The target is a response regulator transcription factor from Pedobacter, possibly a single domain of the full protein. Its binding site is a mostly helical surface, where a hydrophobic patch is bordered by acidic side chains and neighbouring loops.

Target sequence: MKQITILEDDVDIREICTYLFSEEGYLVNGFCDITSFNKADTMPDIFLLDIMLPDGDGREVCNKLKSDPRYSKIPIVMMSAHKDRSSAMNGCPADDFIEKPFDIDNMLKRIAKLVA

The starting design is a 68-residue minibinder: GEEKKDEDREEIKFETFLNLFEYLHEKLMEKGDLSPEIEEELEKLYDLVANGDYEKAIPLMKDILKKR

This is the structural model for those sequences.
């Protein structure tokens, strides 16, 4: 069973993602802020992280994970409300960037590709 | 200014739900799981989303997916 950790502060978007990935056969761990995400210290097969979070910038989380040998090989996908890829990607070594609002089938396929 | 920021977040959420509705409808059609009862629930889900009632939309979405 593949595992995904989701960091997304909007309860409705987090519930949508949780259900969709659960239906795809993932074990899902969802968090609403960086503090709870860090405390849980999960080791998934993939991270899905929002950039804008109530207690910080998800790109900093991505940088920390990629710098840590325990997590550096785990794929990371960032979610962003902006289409400006250069701004969203600035200083962020994520494996993919998905815009919000996202197309469901497209998101599921892109996540599956990275976990395969 | 500030009102525009809140509208953007609500617009993103609304459009995400519309994308979800399209996805669910397509998947149920592909599997032949689209019964009259499920069609009625999808209409209810669409109405809730169109009215911005996400608190009721999420539980209904989950019920529809469980029936697959």
């Amino acid at each position: 069973m593949k595992q995904i950790t989701i960091l997304e502060d909007d309860v409705d978007i987090r519930e949508i993602c949780t259900y969709l990935f659960s239906e795809e056969g993932y074990l899902v761990n969802g968090f609403c802020d960086i503090t709870s995400f860090n405390k849980a210290d999960t080791m998934p097969d993939i991270f899905l992280l929002d950039i804008m979070l109530p207690d910080g910038d998800g790109r900093e989380v991505c940088n920390k994970l990629k710098s840590d040998p325990r997590y550096s090989k785990i794929p990371i996908v960032m979610m962003s409300a902006h289409k400006d890829r250069s701004s969203a990607m600035n200083g962020c070594p994520a494996d993919d960037f998905i815009e919000k609002p996202f197309d469901i089938d497209n998101m599921l396929k892109r996540i599956a590709k990275l976990v395969a | 200014g500030e009102e525009k920021k809140d509208e953007d977040r609500e617009e993103i959420k609304f459009e995400t739900f519309l994308n979800l509705f399209e996805y669910l409808h397509e998947k149920l059609m592909e599997k032949g799981d689209l019964s009259p009862e499920i069609e009625e629930e999808l209409e209810k889900l669409y109405d809730l989303v169109a009215n911005g009632d996400y608190e009721k939309a999420i539980p209904l979405m989950k019920d529809i997916l469980k029936k697959r």

All structures and binding effects described here are computed, and none has been measured.

The binder's first helix crosses the target's hydrophobic Ile16, Leu20, Pro101, Phe102 and Ile104, and offers basic side chains to target Asp9, Asp10 and Asp12. Its third helix lies against target Glu15 and Tyr19. Every edit is made in the binder, and each mutant is compared with the parent sequence, meaning the best design up to that point.

## N19D

Binder Asn19, in the first helix, hydrogen-bonds to the backbone of target Phe102 and rests against target Ile104. N19D is predicted to impair binding severely and is discarded. The mutant cannot be placed reliably on the target, so its contacts are unknown. A plausible cause is that aspartate lacks the amide's hydrogen-bond donor and brings negative charge to an acidic surface.

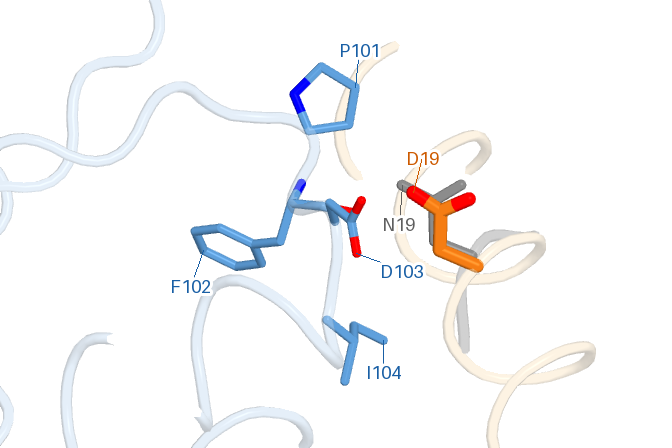
N19D is shown with the old side chain in gray, the new one in orange, and target Pro101, Phe102, Asp103 and Ile104 in blue. Only one of the repeated predictions is pictured each time, with dashes for its possible hydrogen bonds; the description keeps to bonds found in a majority of the models.

## R9M+I58V+L65V

Binder Arg9 forms a salt bridge with target Asp9, while Ile58 and Leu65 in the third helix touch target Glu15 and Tyr19, respectively. R9M+I58V+L65V performs about as well as the parent sequence in silico and is not adopted. Met9 lies against target Asp10, the valines preserve the old contacts, and binder Tyr54 reaches target Asp12. New packing may offset the lost salt bridge.

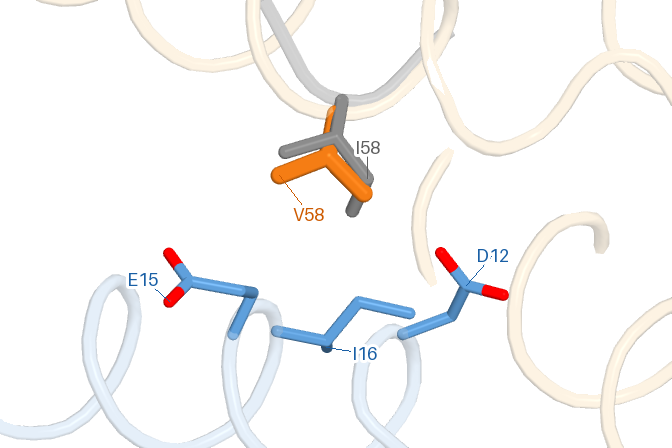
The I58V edit is shown with target Asp12, Glu15 and Ile16.

## I58V

On its own, I58V removes a methyl group from the side chain that meets target Glu15. Predicted binding is essentially unchanged, and the parent sequence stays. Val58 only grazes target Asp12 and Glu15, but binder Tyr54 again settles against Asp12, perhaps compensating.

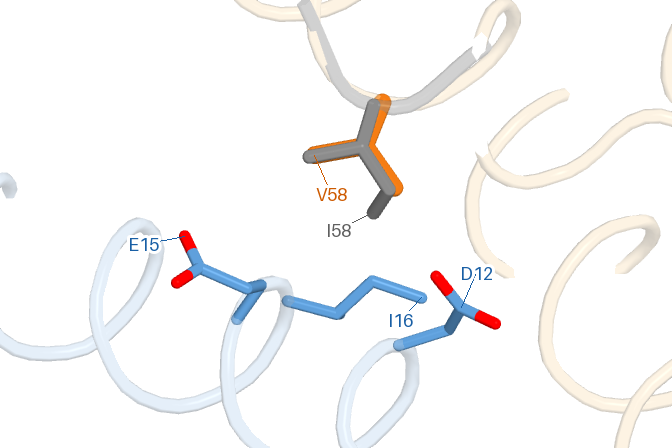
I58V appears beside target Asp12, Glu15 and Ile16.

## I12N+E15G+K62M

Binder Ile12 touches target Ala81, Lys100 and Pro101, binder Glu15 also meets Pro101, and binder Lys62 pairs with target Glu15 while lying on Tyr19. I12N+E15G+K62M underperforms in silico and is dropped. Asn12 retains only target Lys100, Gly15 scarcely reaches Pro101, and Met62 keeps Tyr19 without the salt bridge. Reduced packing, lost charge pairing and a helix-weakening glycine could each contribute.

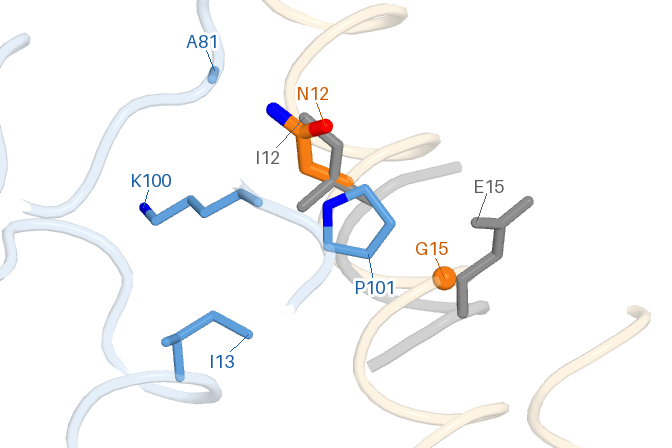
I12N and E15G are shown with target Ile13, Ala81, Lys100 and Pro101.

## K13H

K13H replaces a first-helix lysine that forms salt bridges with target Asp10 and Asp12. It is predicted to weaken binding greatly, so Lys13 remains. His13 hydrogen-bonds to target Asp10 and touches target Ile13, but the salt bridges disappear. Being shorter and mostly neutral, histidine probably complements this acidic cluster poorly.

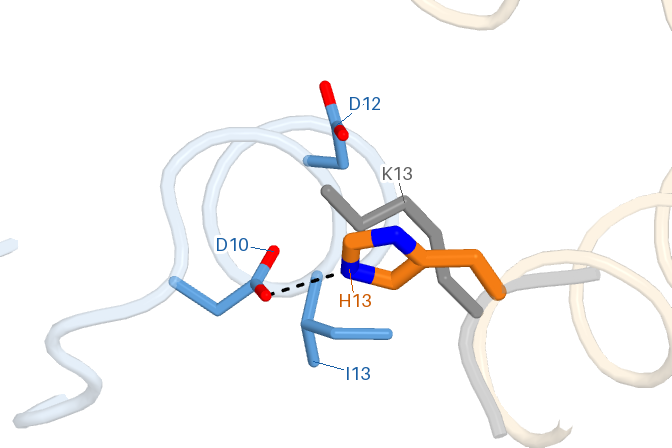
K13H is shown with target Asp10, Asp12 and Ile13.

## E2L+L24M+E55H

These edits alter binder Glu2 in the N-terminal loop, Leu24 in the first helix and Glu55 in the third, none of which touches the target consistently. The mutant outperforms the parent sequence in silico and takes its place. Leu2 brushes target Ile51, Met52, Asp57 and Arg59, and His55 brushes target Asp12. Binder Lys13 and Thr16 gain contact with target Ile13, and Tyr54 with target Asp12, although binder Lys62 and Arg68 lose their salt bridges. Removing glutamates may ease approach to an acidic target, but no single edit can be credited.

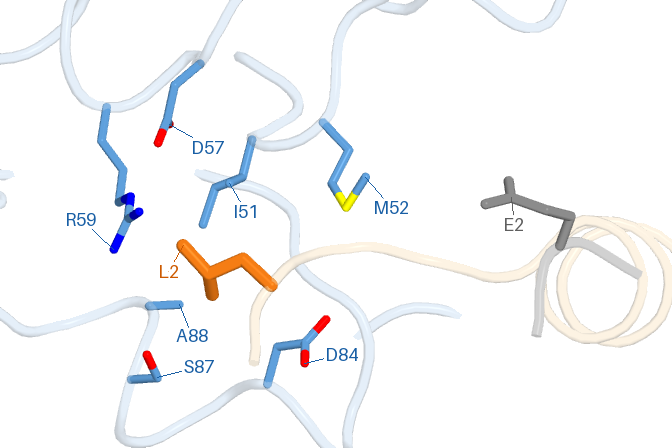
E2L is shown near target Ile51, Met52, Asp57 and Arg59, with the old binder laid onto the new pose.

## L2M+I58W

Binder Leu2 makes only glancing contacts around target Met52, whereas Ile58 now sits against target Asp12 and Glu15. L2M+I58W is predicted to impair binding and is set aside. Met2 has no lasting contact, and Trp58 hydrogen-bonds to target Glu15 and touches target Ile16. Binder Tyr54 loses target Asp12, and binder Met61 and Lys62 lose target Tyr19, suggesting that the bulky indole displaces the third helix.

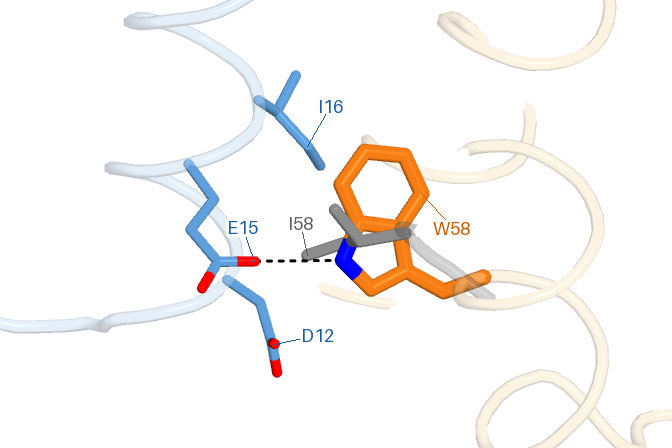
I58W is shown with target Asp12, Glu15 and Ile16.

## E3R+R68A

Binder Glu3 lightly touches target Met52, and the terminal Arg68 no longer has a stable partner. E3R+R68A is predicted to improve binding, and both edits are carried forward. Neither new residue holds a target contact, so local interactions do not explain the gain. Elsewhere, binder Ile58 reaches target Ile16 and Lys62 recovers its salt bridge to target Glu15, while Lys13 loses target Ile13. The effect may be indirect.

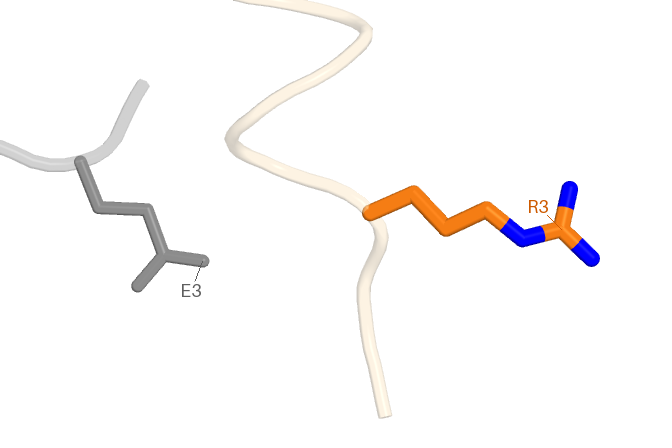
E3R is shown with the old binder laid onto the new pose and no target residue near enough to draw.

## K13R+L20Y+I58A

Binder Lys13 pairs with target Asp10 and Asp12, binder Leu20 nestles among target Ile16, Leu20 and Ile104, and binder Ile58 meets target Asp12, Glu15 and Ile16. In silico, K13R+L20Y+I58A underperforms by a wide margin and is rejected. Arg13 preserves the salt bridges, but Tyr20 loses target Ile104 and Ala58 leaves the interface. Disrupted packing seems the likelier cause, although the edits are not separated.

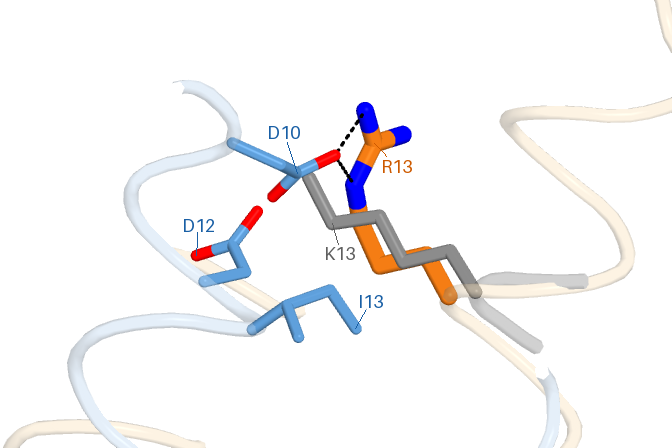
The K13R edit is shown with target Asp10, Asp12 and Ile13.

## D8E+K13L+T16Q

In the first helix, Asp8 has no regular partner, Lys13 engages target Asp10 and Asp12, and Thr16 touches target Ile13 and Phe102. Together, the edits are predicted to weaken binding, and none is kept. Glu8 grazes target Ala81, and Gln16 adds contact with target Pro101 and a hydrogen bond to the Phe102 backbone. Leu13 lies against target Asp12 and Ile13 but cannot pair charges, and binder Arg9 loses its salt bridge too. These electrostatic losses may outweigh the additions.

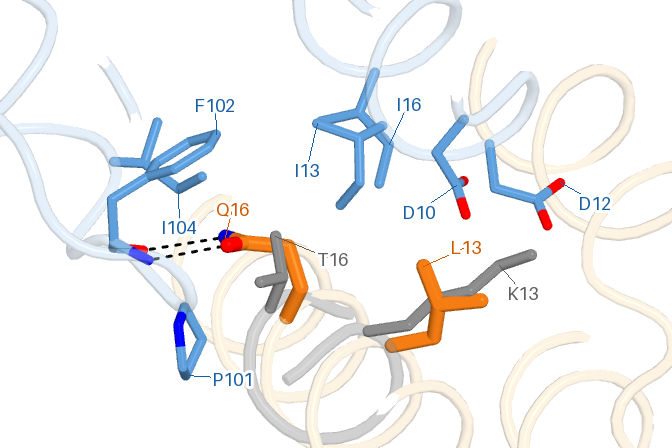
T16Q and K13L are shown with target residues including Asp10, Asp12, Ile13, Pro101 and Phe102.

## L20W+K27S+I58E

Binder Leu20 occupies the hydrophobic patch, Lys27 has no persistent target contact, and Ile58 lies against target Asp12, Glu15 and Ile16. L20W+K27S+I58E is predicted to impair binding sharply, leaving the parent sequence in place. Trp20 reaches target Tyr19 but loses Ile104, Ser27 remains unengaged, and Glu58 sits close to target Asp12. Repulsion between these carboxylates and excess bulk at position 20 are both plausible causes.

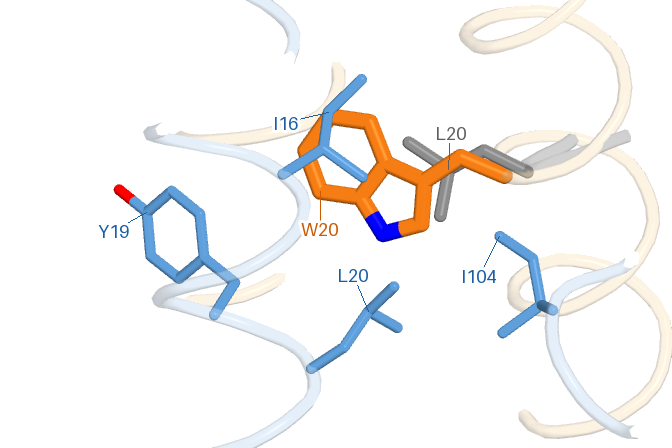
The L20W edit is shown with target Ile16, Tyr19, Leu20 and Ile104.

## N19D in a new background

N19D recurs in the current parent sequence, where Asn19 still hydrogen-bonds to the backbone of target Phe102. The mutant underperforms in silico and is not retained. Asp19 bonds instead to the backbone of target Ile104 and lies near target Asp103. The switch is consistent with loss of a donor, and the neighbouring negative charge probably adds a penalty.

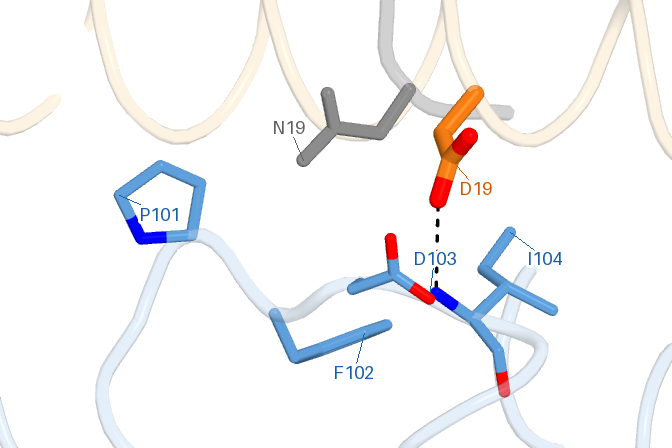
N19D appears beside target Pro101, Phe102, Asp103 and Ile104.

## F17R+L20G+K62F

Binder Phe17 rests on target Asp12 and Ile16, binder Leu20 fills the adjacent hydrophobic patch, and Lys62 engages target Glu15 and Tyr19. F17R+L20G+K62F is predicted to weaken binding and is discarded. Arg17 forms salt bridges with target Asp10 and Asp12, while binder Lys13 shifts from Asp10 to target Asp9. Gly20 hardly reaches the patch, and Phe62 touches target Glu15, Ile16 and Tyr19 without a charge pair. The new salt bridges apparently fail to repay what is lost.

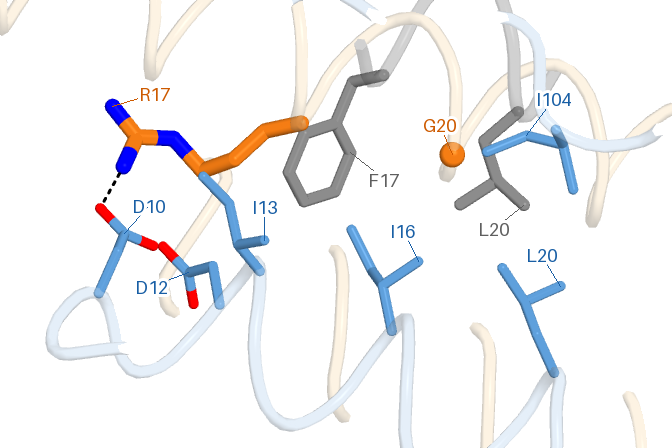
F17R and L20G are shown with target Asp10, Asp12, Ile13, Ile16, Leu20 and Ile104.

## T16I

T16I changes the first-helix threonine that touches target Ile13 and Phe102. This edit is predicted to strengthen binding and enters the parent sequence. Binder Ile16 keeps those contacts and adds target Pro101, while binder Lys13 regains target Ile13. Isoleucine retains threonine's branched shape but replaces the hydroxyl with an ethyl group, which probably suits these nonpolar neighbours better.

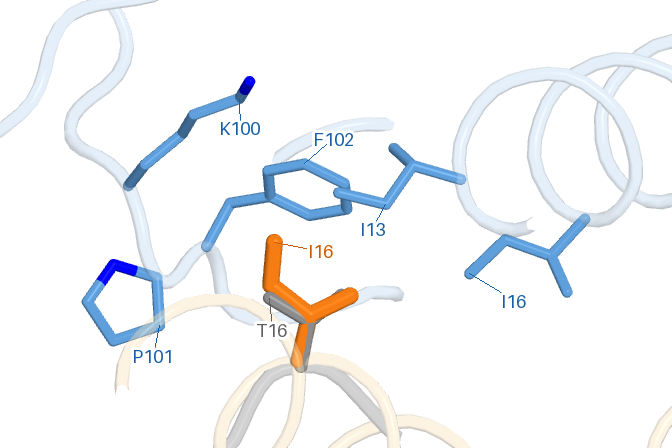
T16I is shown with target Ile13, Ile16, Lys100, Pro101 and Phe102.

## K62F

Made alone, K62F replaces the lysine that pairs with target Glu15 and lies along target Tyr19. The mutant underperforms markedly in silico, and Lys62 stays. Phe62 touches the same residues but forms no salt bridge, while binder Met61 loses target Tyr19 and binder Leu20 loses target Ile104. Lysine probably fits because it offers both a flexible aliphatic chain and a positive tip.

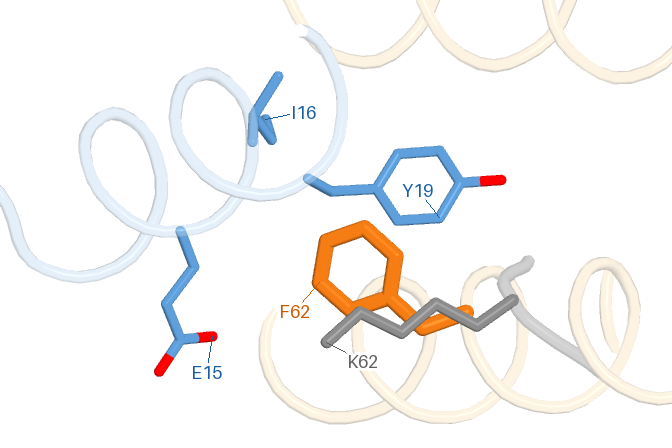
K62F is shown with target Glu15, Ile16 and Tyr19.

## N19D+I58V

Binder Asn19 bonds to the target Phe102 backbone, and Ile58 contacts target Asp12, Glu15 and Ile16. The pair of edits is predicted to impair binding heavily and is rejected. Asp19 again bonds to the target Ile104 backbone near Asp103, and Val58 only skims target Glu15. The earlier single mutants point to N19D as the main cause, though I58V may matter more in this background.

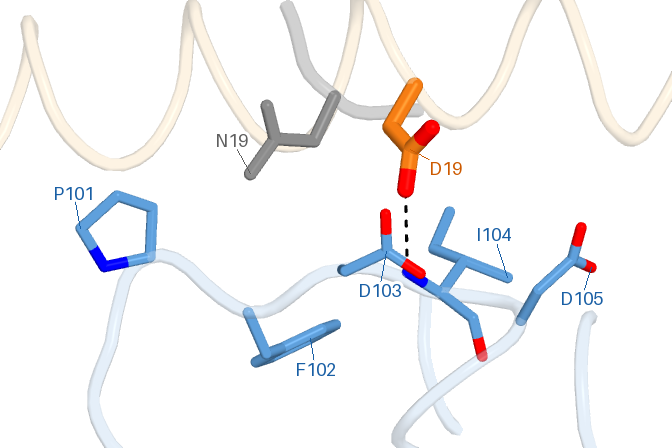
The N19D edit is shown with target residues Pro101 through Asp105.

## G1S

G1S adds a small polar side chain at the binder's N-terminus, where glycine has no sustained target contact. Binding is predicted to stay about the same, and the edit is not adopted. Ser1 is likewise unengaged, as might be expected of a free chain end.

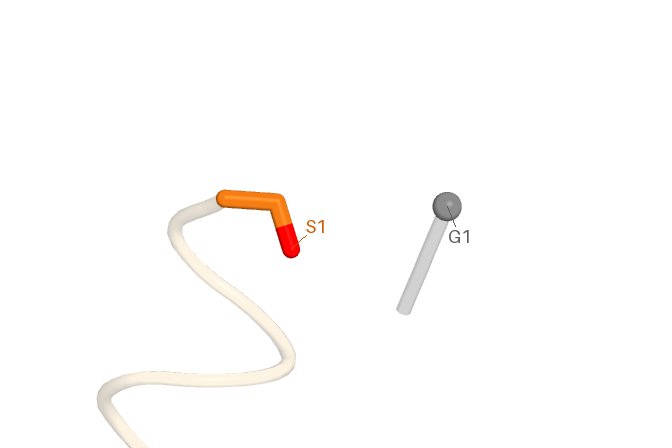
G1S is shown with the old binder laid onto the new pose and no target residue within drawing range.

## F17L

F17L substitutes leucine for the ring that lies against target Asp12 and Ile16. The edit is predicted to weaken binding substantially, so Phe17 is kept. Leu17 makes no stable target contact, and binder Ile58 loses target Glu15. Hydrophobicity alone seems insufficient here, and the ring's reach and flat shape probably matter.

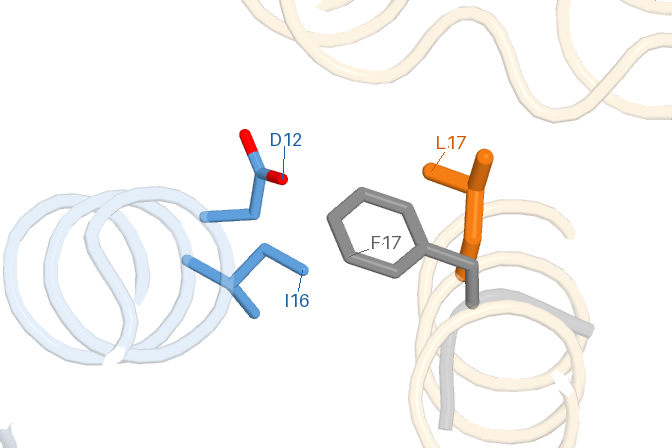
F17L is shown with target Asp12 and Ile16.

## L65S

Binder Leu65, near the end of the third helix, leans on target Tyr19. L65S underperforms the parent sequence in silico and is dropped. Ser65 still touches Tyr19 and hydrogen-bonds to it, but binder Lys62 loses that ring and Ile58 loses target Ile16. The hydrogen bond is probably a poor exchange for leucine's nonpolar surface.

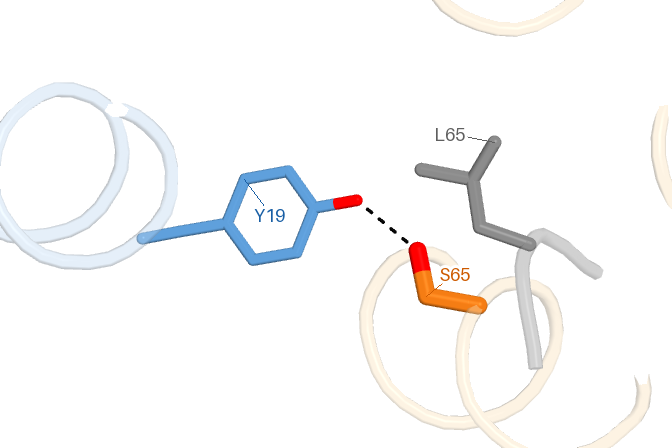
L65S is shown with target Tyr19.

## The best design and the target's preferences

The best design carries E2L+E3R+T16I+L24M+E55H+R68A. It far outperforms the starting design in silico, and its interface is predicted with confidence. Of its edits, only T16I is tested in isolation.

Final sequence: GLRKKDEDREEIKFEIFLNLFEYMHEKLMEKGDLSPEIEEELEKLYDLVANGDYHKAIPLMKDILKKA

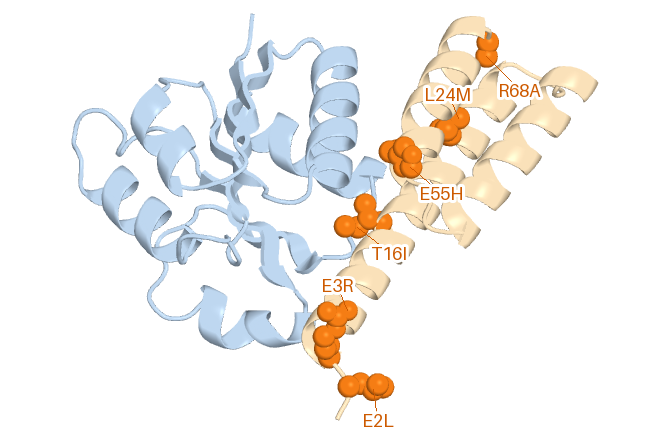
The final complex is shown with the target in pale blue, the binder in pale orange, and side chains that differ from the start as orange spheres.

The predictions favor a first helix with a well-fitted hydrophobic centre. Binder Ile16 covers target Ile13, Pro101 and Phe102, and the ring of binder Phe17 reaches target Asp12 and Ile16. Binder Leu20 and Tyr23 cover target Leu20 and Ile104, and binder Ile12 meets target Lys100 and Pro101. Support for these last positions is less direct, since Tyr23 is never varied and positions 12 and 20 change only alongside others.

Around this centre, the predictions favor positive charge at binder position 13, facing target Asp10 and Asp12, and at position 62, facing target Glu15. The Arg9 salt bridge appears more dispensable. Position 19 is best served by neutral asparagine, bonded to the target Phe102 backbone. In the third helix, medium-sized nonpolar side chains suit position 58 and, against target Tyr19, positions 61 and 65.

The changes to avoid, on these predictions, are aspartate at binder position 19, loss of charge at 13 or 62, loss of the ring at 17, and a small polar residue at 65. The combined mutants also caution against large changes in size at 20 or 58, and against placing an acidic side chain beside target Asp12.